Target, a DUF3052 domain-containing protein from Actinomycetes: MAATAGPDAGSRFGFAPGQEIQEFGYDTDVDEAVRSAVSDVTGTDLVDEEYSDVVDGAIIWWRDDDGDESDLTDLLVDALDNLDDAGTIVVLTPKPGRGGHVGPAVVEDAARTAGLQPTGSVAAGADWNGLRLLARGRGR

Starting binder, a 113-residue nanobody: QVQLQESGGGLVQPGGSLRLSCAASGTTLRWRRLGWYRQAPGKERELVASIRGVRRIEYAESVEGRFTISRDNVKNTLYLQMNSLKPEDTAMYYCRDYYYDSWGQGTQVTVSS

Here is the predicted structure of the unmutated complex.
């Protein structure tokens, strides 16, 4: 397998060895190199939408024809159900000029409504933008 | 892993209707891409309809306007409502889970007088 433009995506997303990462929204348009980079860093296979145990993170592939902001909020709530208190979610959206592009404000607004904290963009290969979201830590 | 089981096929007259079901074992598939395919004797398996998320629905040109794909997230079941059936719709119909690239065993639809 050739090294690709996103070989450090797993590390840039904030994932680490031994972590379990849940994947939502897989389709034939995903960047397989990004998926591989995540698995390479964690040493584990991605788990699918039906996985019901605690995960350390999630990646979500989201296009504008998957739903509106309210639908993305619902997905984020579902992803939070399994997510560790300190877990990270990365929402992956097509870049501007690609079909299915979603602006970062939509993702940020959905994230805040779901109770996640947007922490910035991350590089996610040639065709996708990543936006990193942190679960709220335990309130103190 | 998701296991898929189709049902609802049968013999129907031209112009008739059938509703196919694909039951998925396990938890909800709300966000998963799922689809219906069909294969007539001597032909390649072809996409009929697929759904992803809330809004992404795709139909083959030959069935658009006659068939409707839908998902019941409570019953964890994918449906294909087939109206105005034609003899050329005769085929084995399969549901597909794109994540694992897995298929059900199929249900036969036969449209003839």
């Amino acid at each position: 397998m050739a090294a690709t433009a996103g070989p450090d995506a797993g590390s840039r997303f904030g994932f680490a060895p031994g972590q379990e990462i849940q994947e939502f929204g897989y389709d034939t348009d995903v960047d397989e190199a990004v998926r591989s980079a995540v698995s390479d860093v964690t040493g584990t296979d991605l788990v699918d939408e039906e996985y019901s145990d605690v995960v350390d993170g999630a990646i979500i592939w989201w296009r504008d024809d998957d739903g509106d902001e309210s639908d993305l909020t619902d997905l984020l709530v579902d992803a939070l159900d399994n997510l560790d208190d300190a877990g990270t979610i990365v929402v992956l959206t097509p870049k501007p000029g690609r079909g299915g592009h979603v602006g970062p404000a939509v993702v940020e607004d959905a994230a805040r409504t779901a109770g996640l904290q947007p922490t910035g963009s991350v590089a996610a290969g040639a065709d996708w933008n990543g936006l990193r979201l942190l679960a709220r830590g335990r309130g103190r | 892993q998701v296991q898929l089981q189709e049902s609802g096929g049968g013999l129907v007259q031209p112009g008739g209707s059938l509703r196919l079901s694909c039951a998925a074992s396990g938890t909800t598939l709300r966000w998963r891409r799922l689809g219906w395919y069909r294969q007539a004797p001597g032909k390649e398996r072809e996409l009929v309809a697929s759904i992803r998320g809330v809004r992404r629905i795709e139909y083959a040109e030959s069935v658009e306007g006659r068939f409707t794909i839908s998902r019941d997230n409570v019953k964890n079941t994918l449906y294909l409502q087939m109206n105005s059936l034609k003899p050329e719709d005769t085929a084995m119909y399969y549901c597909r889970d794109y994540y694992y690239d897995s298929w059900g065993q199929g249900t036969q639809v036969t449209v003839s007088s």

The site is strongly acidic. It spans target loops around Tyr26, Asp27 and Asp48 to Glu50, strand residues Glu23, Phe24 and Trp62, and helical residues including Asp65, Asp66, Asp71, Asp74, Leu75 and Asp78. All three binder loops (CDR1 to CDR3) reach it. Numbering is sequential along each chain. All structures and binding outcomes are computed, not measured.

## Design 1

W31N+R55S+Y99K alters every loop. In the binder, Trp31 (CDR1) packs against target Phe24, Trp62, Asp74 and Leu75 and hydrogen-bonds to Asp78. Arg55 (CDR2) lies against target Gly67 and Asp68, while Tyr99 (CDR3) contacts target Tyr26 and Asp48 and hydrogen-bonds to Glu23.

This binder is predicted to greatly underperform the starting design. No reliable pose emerges. Losing two aromatic rings plausibly matters, but the edits cannot be separated.

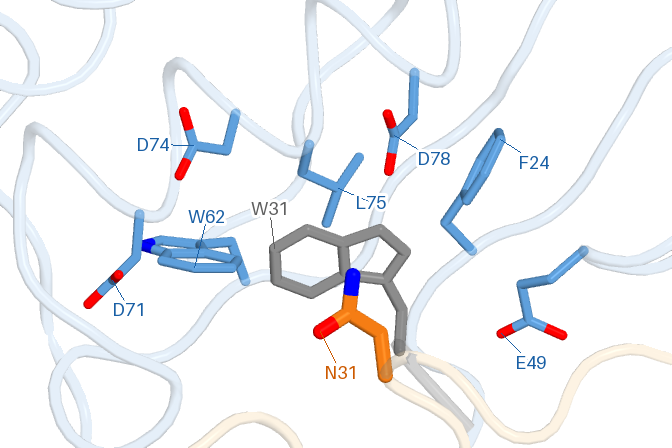
W31N, overlaid on the earlier pose near target Phe24, Trp62 and Leu75, with the old side chain gray, the new orange and target residues blue. Throughout, dashed lines are the polar contacts of just the one model drawn; the description keeps to bonds found in a majority of the models.

## Design 2

Y100A replaces a CDR3 tyrosine that rests on target Asp48 and hydrogen-bonds to it.

The computed binding verdict is strongly unfavorable, and the binder has no dependable placement. Alanine offers neither a ring nor a side-chain hydrogen bond, so this lone edit suggests that the Asp48 contact is important.

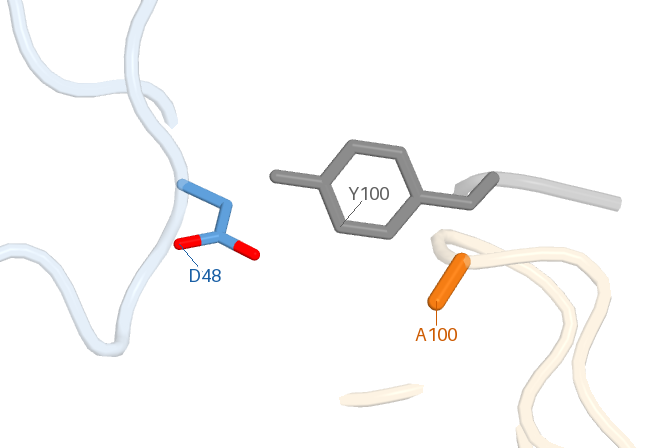
Y100A beside target Asp48.

## Design 3

R33H+V54A+R55G changes binder Arg33 (CDR1), salt-bridged to target Asp27, and Val54 (CDR2), which touches target Asp71 and hydrogen-bonds backbone to backbone with Asp66. It also removes the Arg55 side chain from beside target Gly67 and Asp68.

The model suggests that affinity is far lower than before, and the pose is uncertain. Giving up two positive charges on an acidic surface is a possible cause.

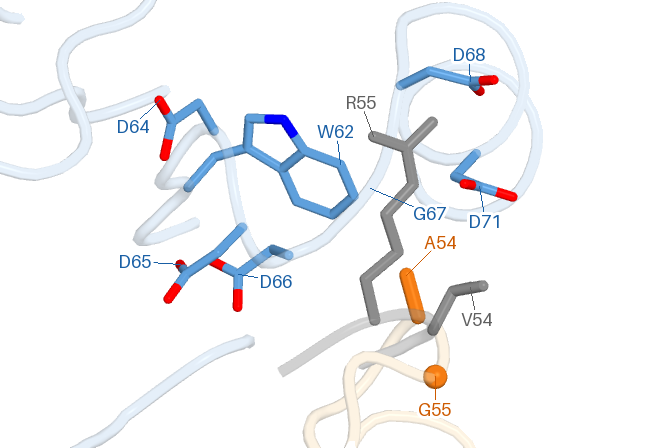
V54A and R55G near target Asp66, Gly67, Asp68 and Asp71.

## Design 4

V54A alone shortens the binder residue that meets target Asp66 and Asp71.

The predicted hold on the target is tighter, making this the best design so far. Ala54 keeps both contacts, and binder Arg55 gains a backbone hydrogen bond to target Asp66. The smaller side chain may let CDR2 settle better. This also points to the arginine edits as the problem in design 3.

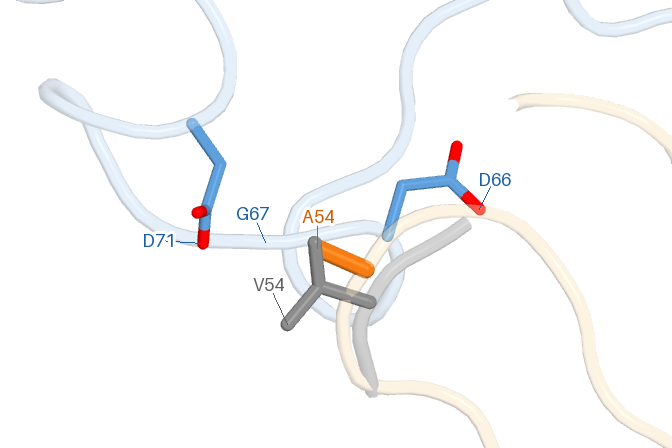
V54A beside target Asp66, Gly67 and Asp71.

## Design 5

W31F+Y98L+Y100H changes three binder aromatics. Trp31 sits against the target's Trp62 and Leu75 patch, Tyr98 (CDR3) grazes target Tyr26 and Asp27, and Tyr100 bonds to target Asp48.

Following these edits, modelled binding is sharply reduced, with no trustworthy pose. Phenylalanine lacks the indole NH that can bond to target Asp78, though its share of the loss is unknown.

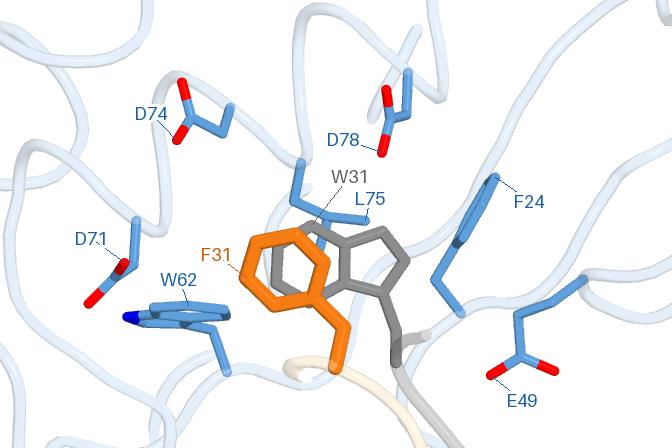
W31F near target Phe24, Trp62, Leu75 and Asp78.

## Design 6

W31Y+Y99N+Y100M replaces binder Trp31 at the same patch, along with the tyrosines that hydrogen-bond to target Glu23 and Asp48.

Against the best design so far, this one likely loses heavily on predicted binding. The model cannot place it with confidence. Tyrosine may imitate the broad indole poorly, and CDR3 gives up two rings at once.

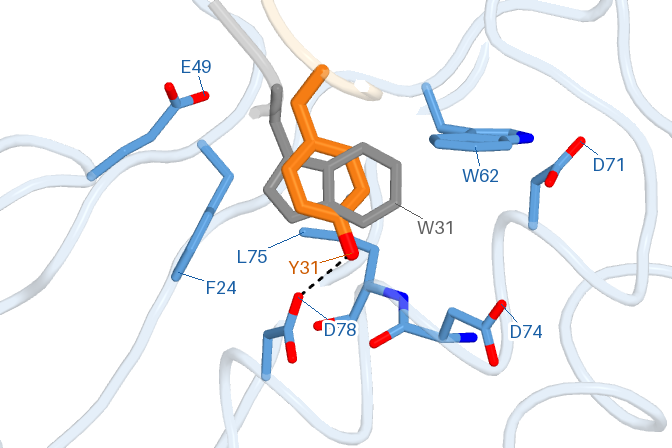
W31Y near target Phe24, Trp62, Leu75 and Asp78.

## Design 7

R33Y+R55G+Y98F alters binder Arg33, paired with target Asp27; Arg55, against target Asp66 and Gly67; and Tyr98, at the edge of target Tyr26 and Asp27.

This variant is predicted to bind far worse than the best design so far, and no convincing complex forms. As in design 3, the same two arginines are gone, again suggesting that their charge matters.

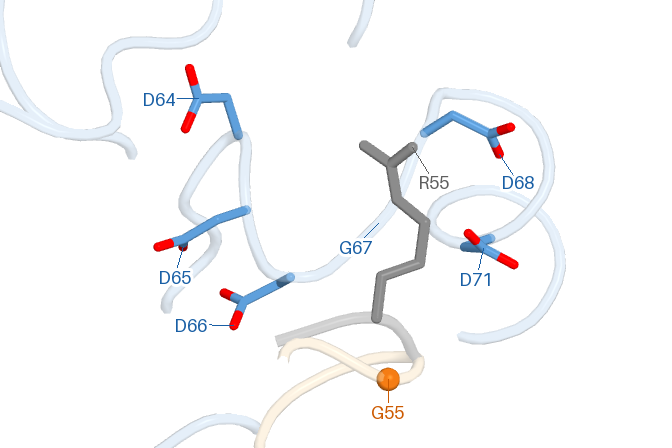
R55G, overlaid on the earlier pose near target Asp66, Gly67 and Asp68.

## Design 8

R32Q+R56H+Y100H replaces binder Arg32 (CDR1), salt-bridged to target Asp48 and Glu49; Arg56 (CDR2), salt-bridged and backbone-bonded to target Asp65; and Tyr100, on target Asp48.

The computed verdict on binding is favorable, and all three edits are carried forward. Gln32 packs against target Gly25, Tyr26 and Glu49, and binder residues 30 to 32 gain backbone-mediated hydrogen bonds with Glu49. His56 hydrogen-bonds to target Asp65, while His100 preserves the Asp48 contacts.

A closer CDR1 fit may outweigh the lost salt bridges, although no edit is isolated. Histidine's tolerance at position 100 shifts suspicion in design 5 toward the other edits.

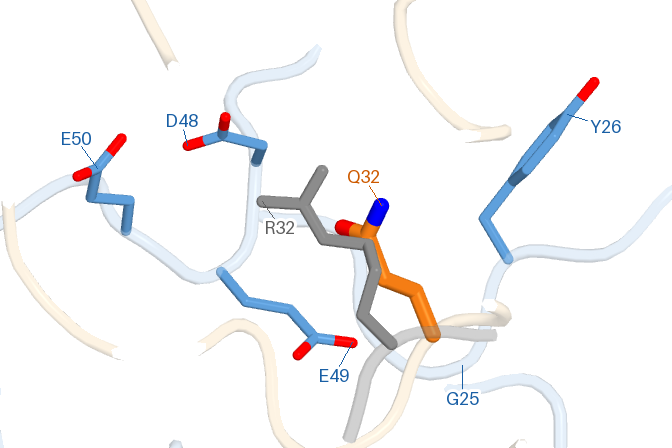
R32Q near target Gly25, Tyr26, Asp48 and Glu49.

## Design 9

R55G+Y99N+H100S removes binder Arg55, now salt-bridged to target Asp68 and Asp71, and the rings that hydrogen-bond to target Glu23 and Asp48.

The model suggests much lower affinity and finds no reliable pose. Asparagine and serine can donate hydrogen bonds, but may lack the reach and packing surface of the rings. The missing arginine could also contribute.

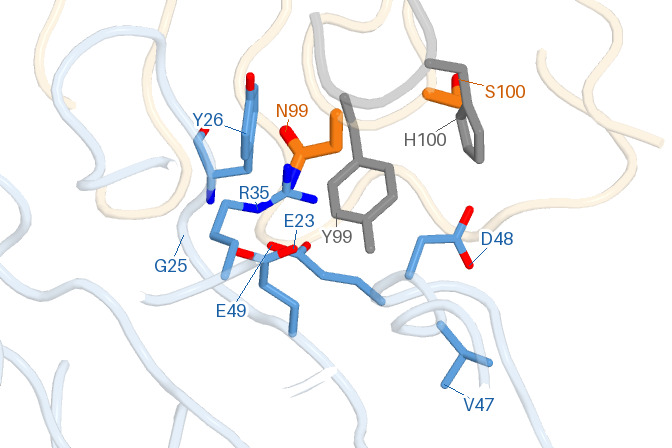
Y99N and H100S, overlaid on the earlier pose near target Glu23, Tyr26 and Asp48.

## Design 10

T28S+L34V+R52K changes binder Thr28 and Leu34 (CDR1), neither in steady contact with the target, and Arg52 (CDR2). That arginine bridges target Asp27, Asp65 and Asp66 but lies close to the like-charged target Arg63.

The hold on the target is predicted to tighten, and this becomes the best design so far. Ser28 packs against target Glu49 and Glu50, Val34 stays off the interface, and Lys52 retains the Asp65 and Asp66 bridges, still near Arg63. Binder Tyr98 gains contact with target Thr28.

However, position 52 loses target Asp27, binder Arg30 loses its bonds to target Glu49 and Asp74, and binder Arg55 loses its backbone bond to Asp66. These mixed changes do not clearly explain the gain.

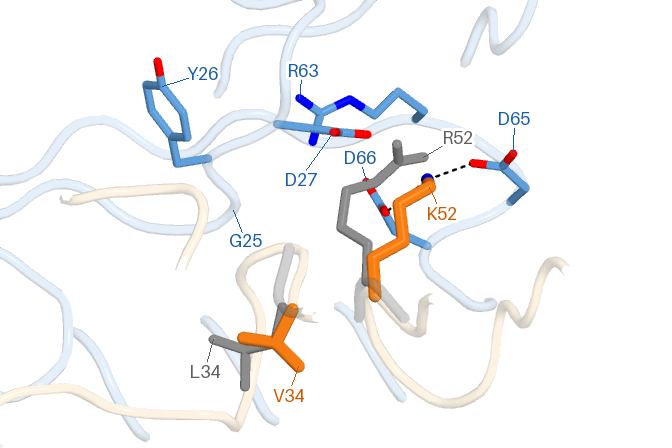
R52K and L34V, with target Asp27, Arg63, Asp65 and Asp66.

## Design 11

S28K+Y98M replaces binder Ser28, against target Glu49 and Glu50, and Tyr98, against target Tyr26 and Thr28.

Following this pair, computed binding drops steeply and the pose is unresolved. Lysine suits the glutamates in charge but may be too long here; alternatively, position 98 may need its ring.

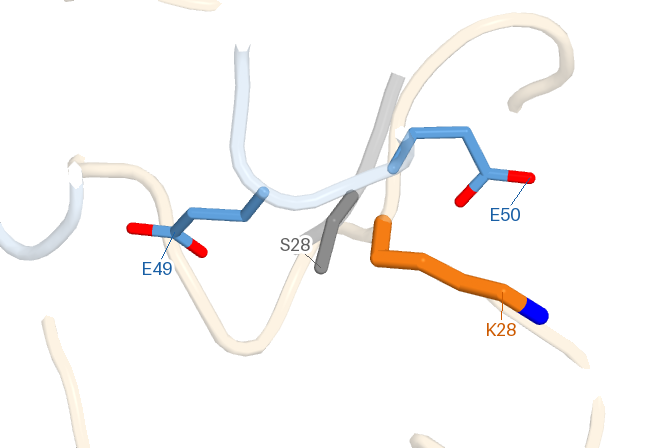
S28K, overlaid on the earlier pose beside target Glu49 and Glu50.

## Design 12

K52R+Y98F+H100Y changes binder Lys52, bridging target Asp65 and Asp66; Tyr98, on target Tyr26 and Thr28; and His100, on target Asp48.

It likely ties with the best design so far in predicted binding, and is not carried forward. Arg52 regains target Asp27, Phe98 keeps Thr28 but loses Tyr26, and Tyr100 holds Asp48. These conservative swaps appear tolerated, though their effects could offset one another.

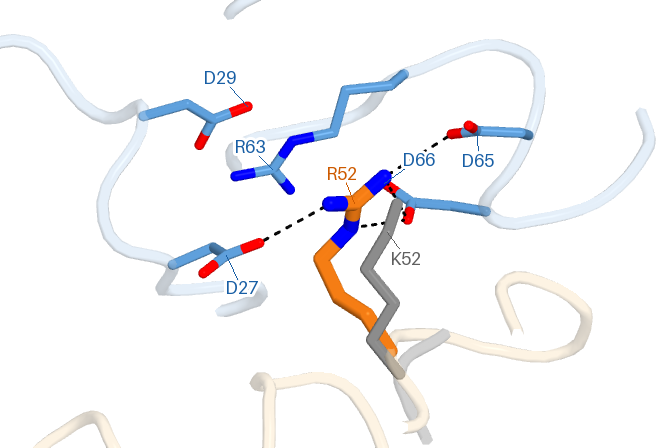
K52R near target Asp27, Arg63, Asp65 and Asp66.

## Design 13

G26S+S28A+G53E alters binder Gly26 (CDR1), which brushes target Asp48 and Glu50; Ser28, on target Glu49 and Glu50; and Gly53 (CDR2), which skims target Asp66.

This binder is predicted to fall far short of the best design so far, with no credible pose. Glu53 would bring negative charge toward target Asp66, and replacing either glycine could strain its loop.

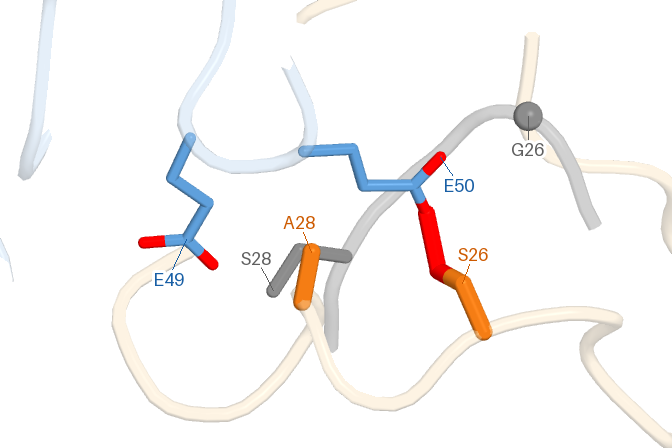
S28A and G26S near target Glu49 and Glu50.

## Design 14

S28D+R33Y+G53N again changes binder Ser28, by the target glutamates, and Gly53, by target Asp66. It also replaces Arg33, which bridges target Asp27 and now bonds backbone to backbone with Tyr26.

The modelled binding verdict is strongly unfavorable, and placement is uncertain. Asp28 would face like charges while the Asp27 salt bridge disappears. With neutral asparagine also in a losing design, position 53 may be sensitive to any side chain.

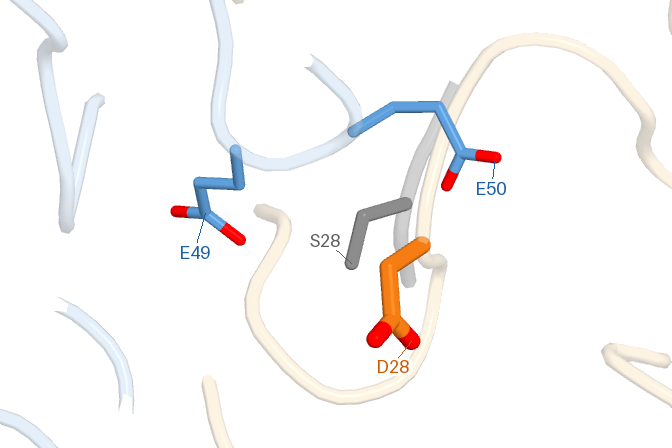
S28D, overlaid on the earlier pose beside target Glu49 and Glu50.

## Design 15

G26H+W31Y+R33N changes binder Gly26, near target Asp48 and Glu50; Trp31, contacting target Glu49, Trp62, Asp74, Leu75 and Asp78; and Arg33, on target Tyr26 and Asp27.

The model suggests affinity far below its previous level and yields no dependable complex. Each position has featured in earlier losses, so any of the three edits could be responsible.

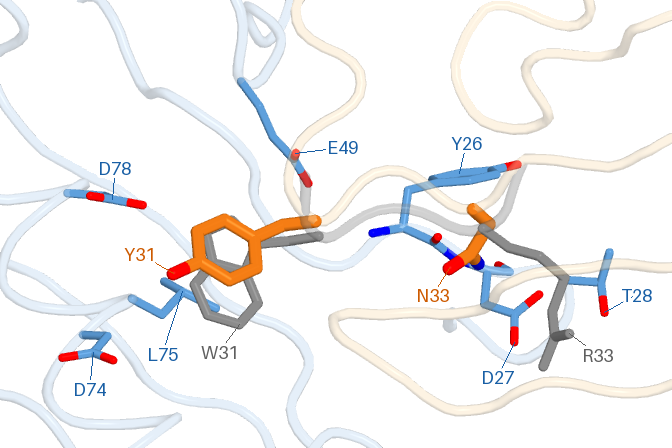
W31Y and R33N, overlaid on the earlier pose near target Asp27, Leu75 and Asp78.

## Design 16

L29I+I57T changes binder residues in CDR1 and CDR2 that make no steady target contact.

The predicted hold is tighter, and both edits are kept. Neither new residue engages the target, and binder His100 loses its packing against target Asp48 while keeping the hydrogen bond. The contacts do not explain the gain; an effect on loop shape is possible.

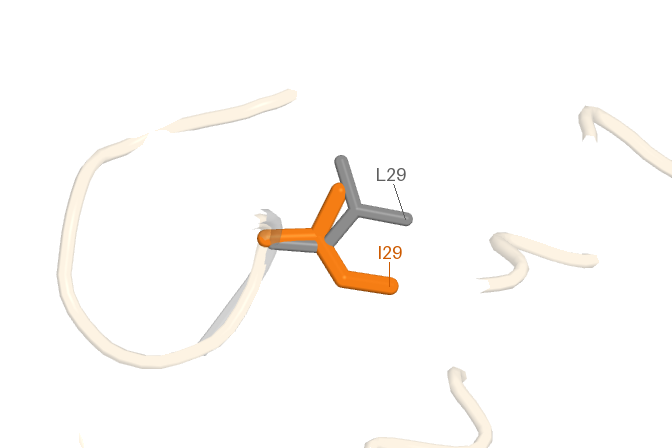
L29I, with no target residue close enough to be drawn.

## Design 17

T27V swaps a hydroxyl for a methyl at a binder CDR1 position that only grazes target Asp48 and Glu50.

Following this edit, computed binding is essentially unaltered, so Thr27 stays. Val27 makes the same marginal contacts, suggesting that the hydroxyl contributes little.

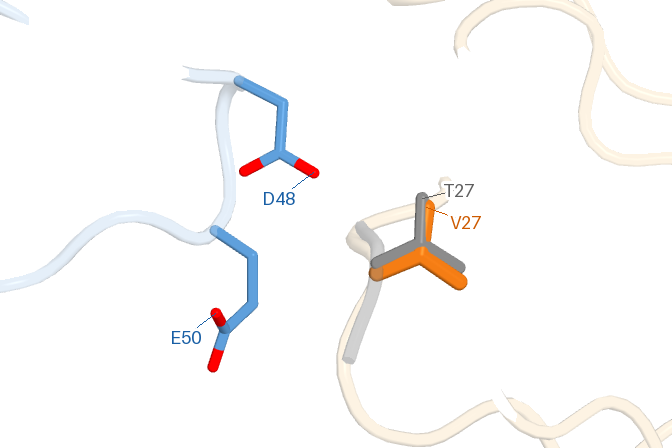
T27V near target Asp48 and Glu50.

## Final design and target preferences

The best overall is design 16, carrying T28S+L29I+R32Q+L34V+R52K+V54A+R56H+I57T+Y100H. It is predicted to bind far better than the start, with a confidently modelled interface.

Final sequence: QVQLQESGGGLVQPGGSLRLSCAASGTSIRWQRVGWYRQAPGKERELVASIKGARHTEYAESVEGRFTISRDNVKNTLYLQMNSLKPEDTAMYYCRDYYHDSWGQGTQVTVSS

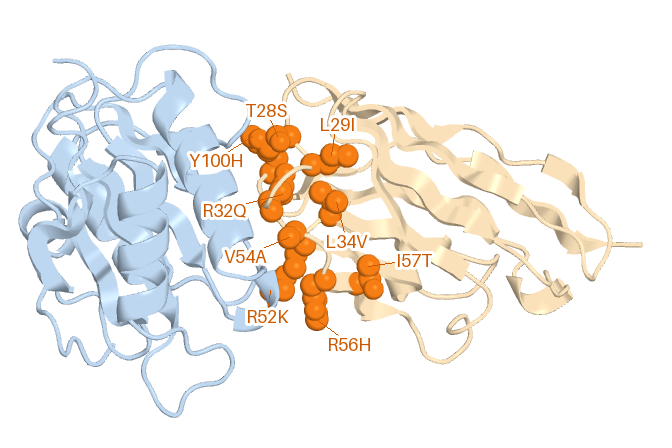
The final complex, with the target pale blue, the binder pale orange and side chains that differ from the start as orange spheres.

The predictions favor aromatic packing combined with well-placed positive charge. They favor keeping binder Trp31 against target Trp62, Leu75 and Asp78, Tyr99 against Glu23 and Tyr26, Arg33 at Asp27, and Arg55 near Asp71. Every design replacing one of these fares far worse, though always with other edits present.

Binder position 100 suits a hydrogen-bonding ring, histidine or tyrosine, facing target Asp48. Position 52 accepts lysine or arginine for target Asp65 and Asp66, and position 98 tyrosine or phenylalanine against target Thr28. Small side chains suit position 54, where alanine helps on its own, and apparently position 28, as serine. Not every acid needs a salt bridge: Gln32 and His56 serve target Glu49 and Asp65 in the improved designs.

The clearest edit to avoid is alanine at binder position 100. With less certainty, the predictions also disfavor charged residues at 28, nonaromatic residues at 98, and any replacement of Gly26 or Gly53.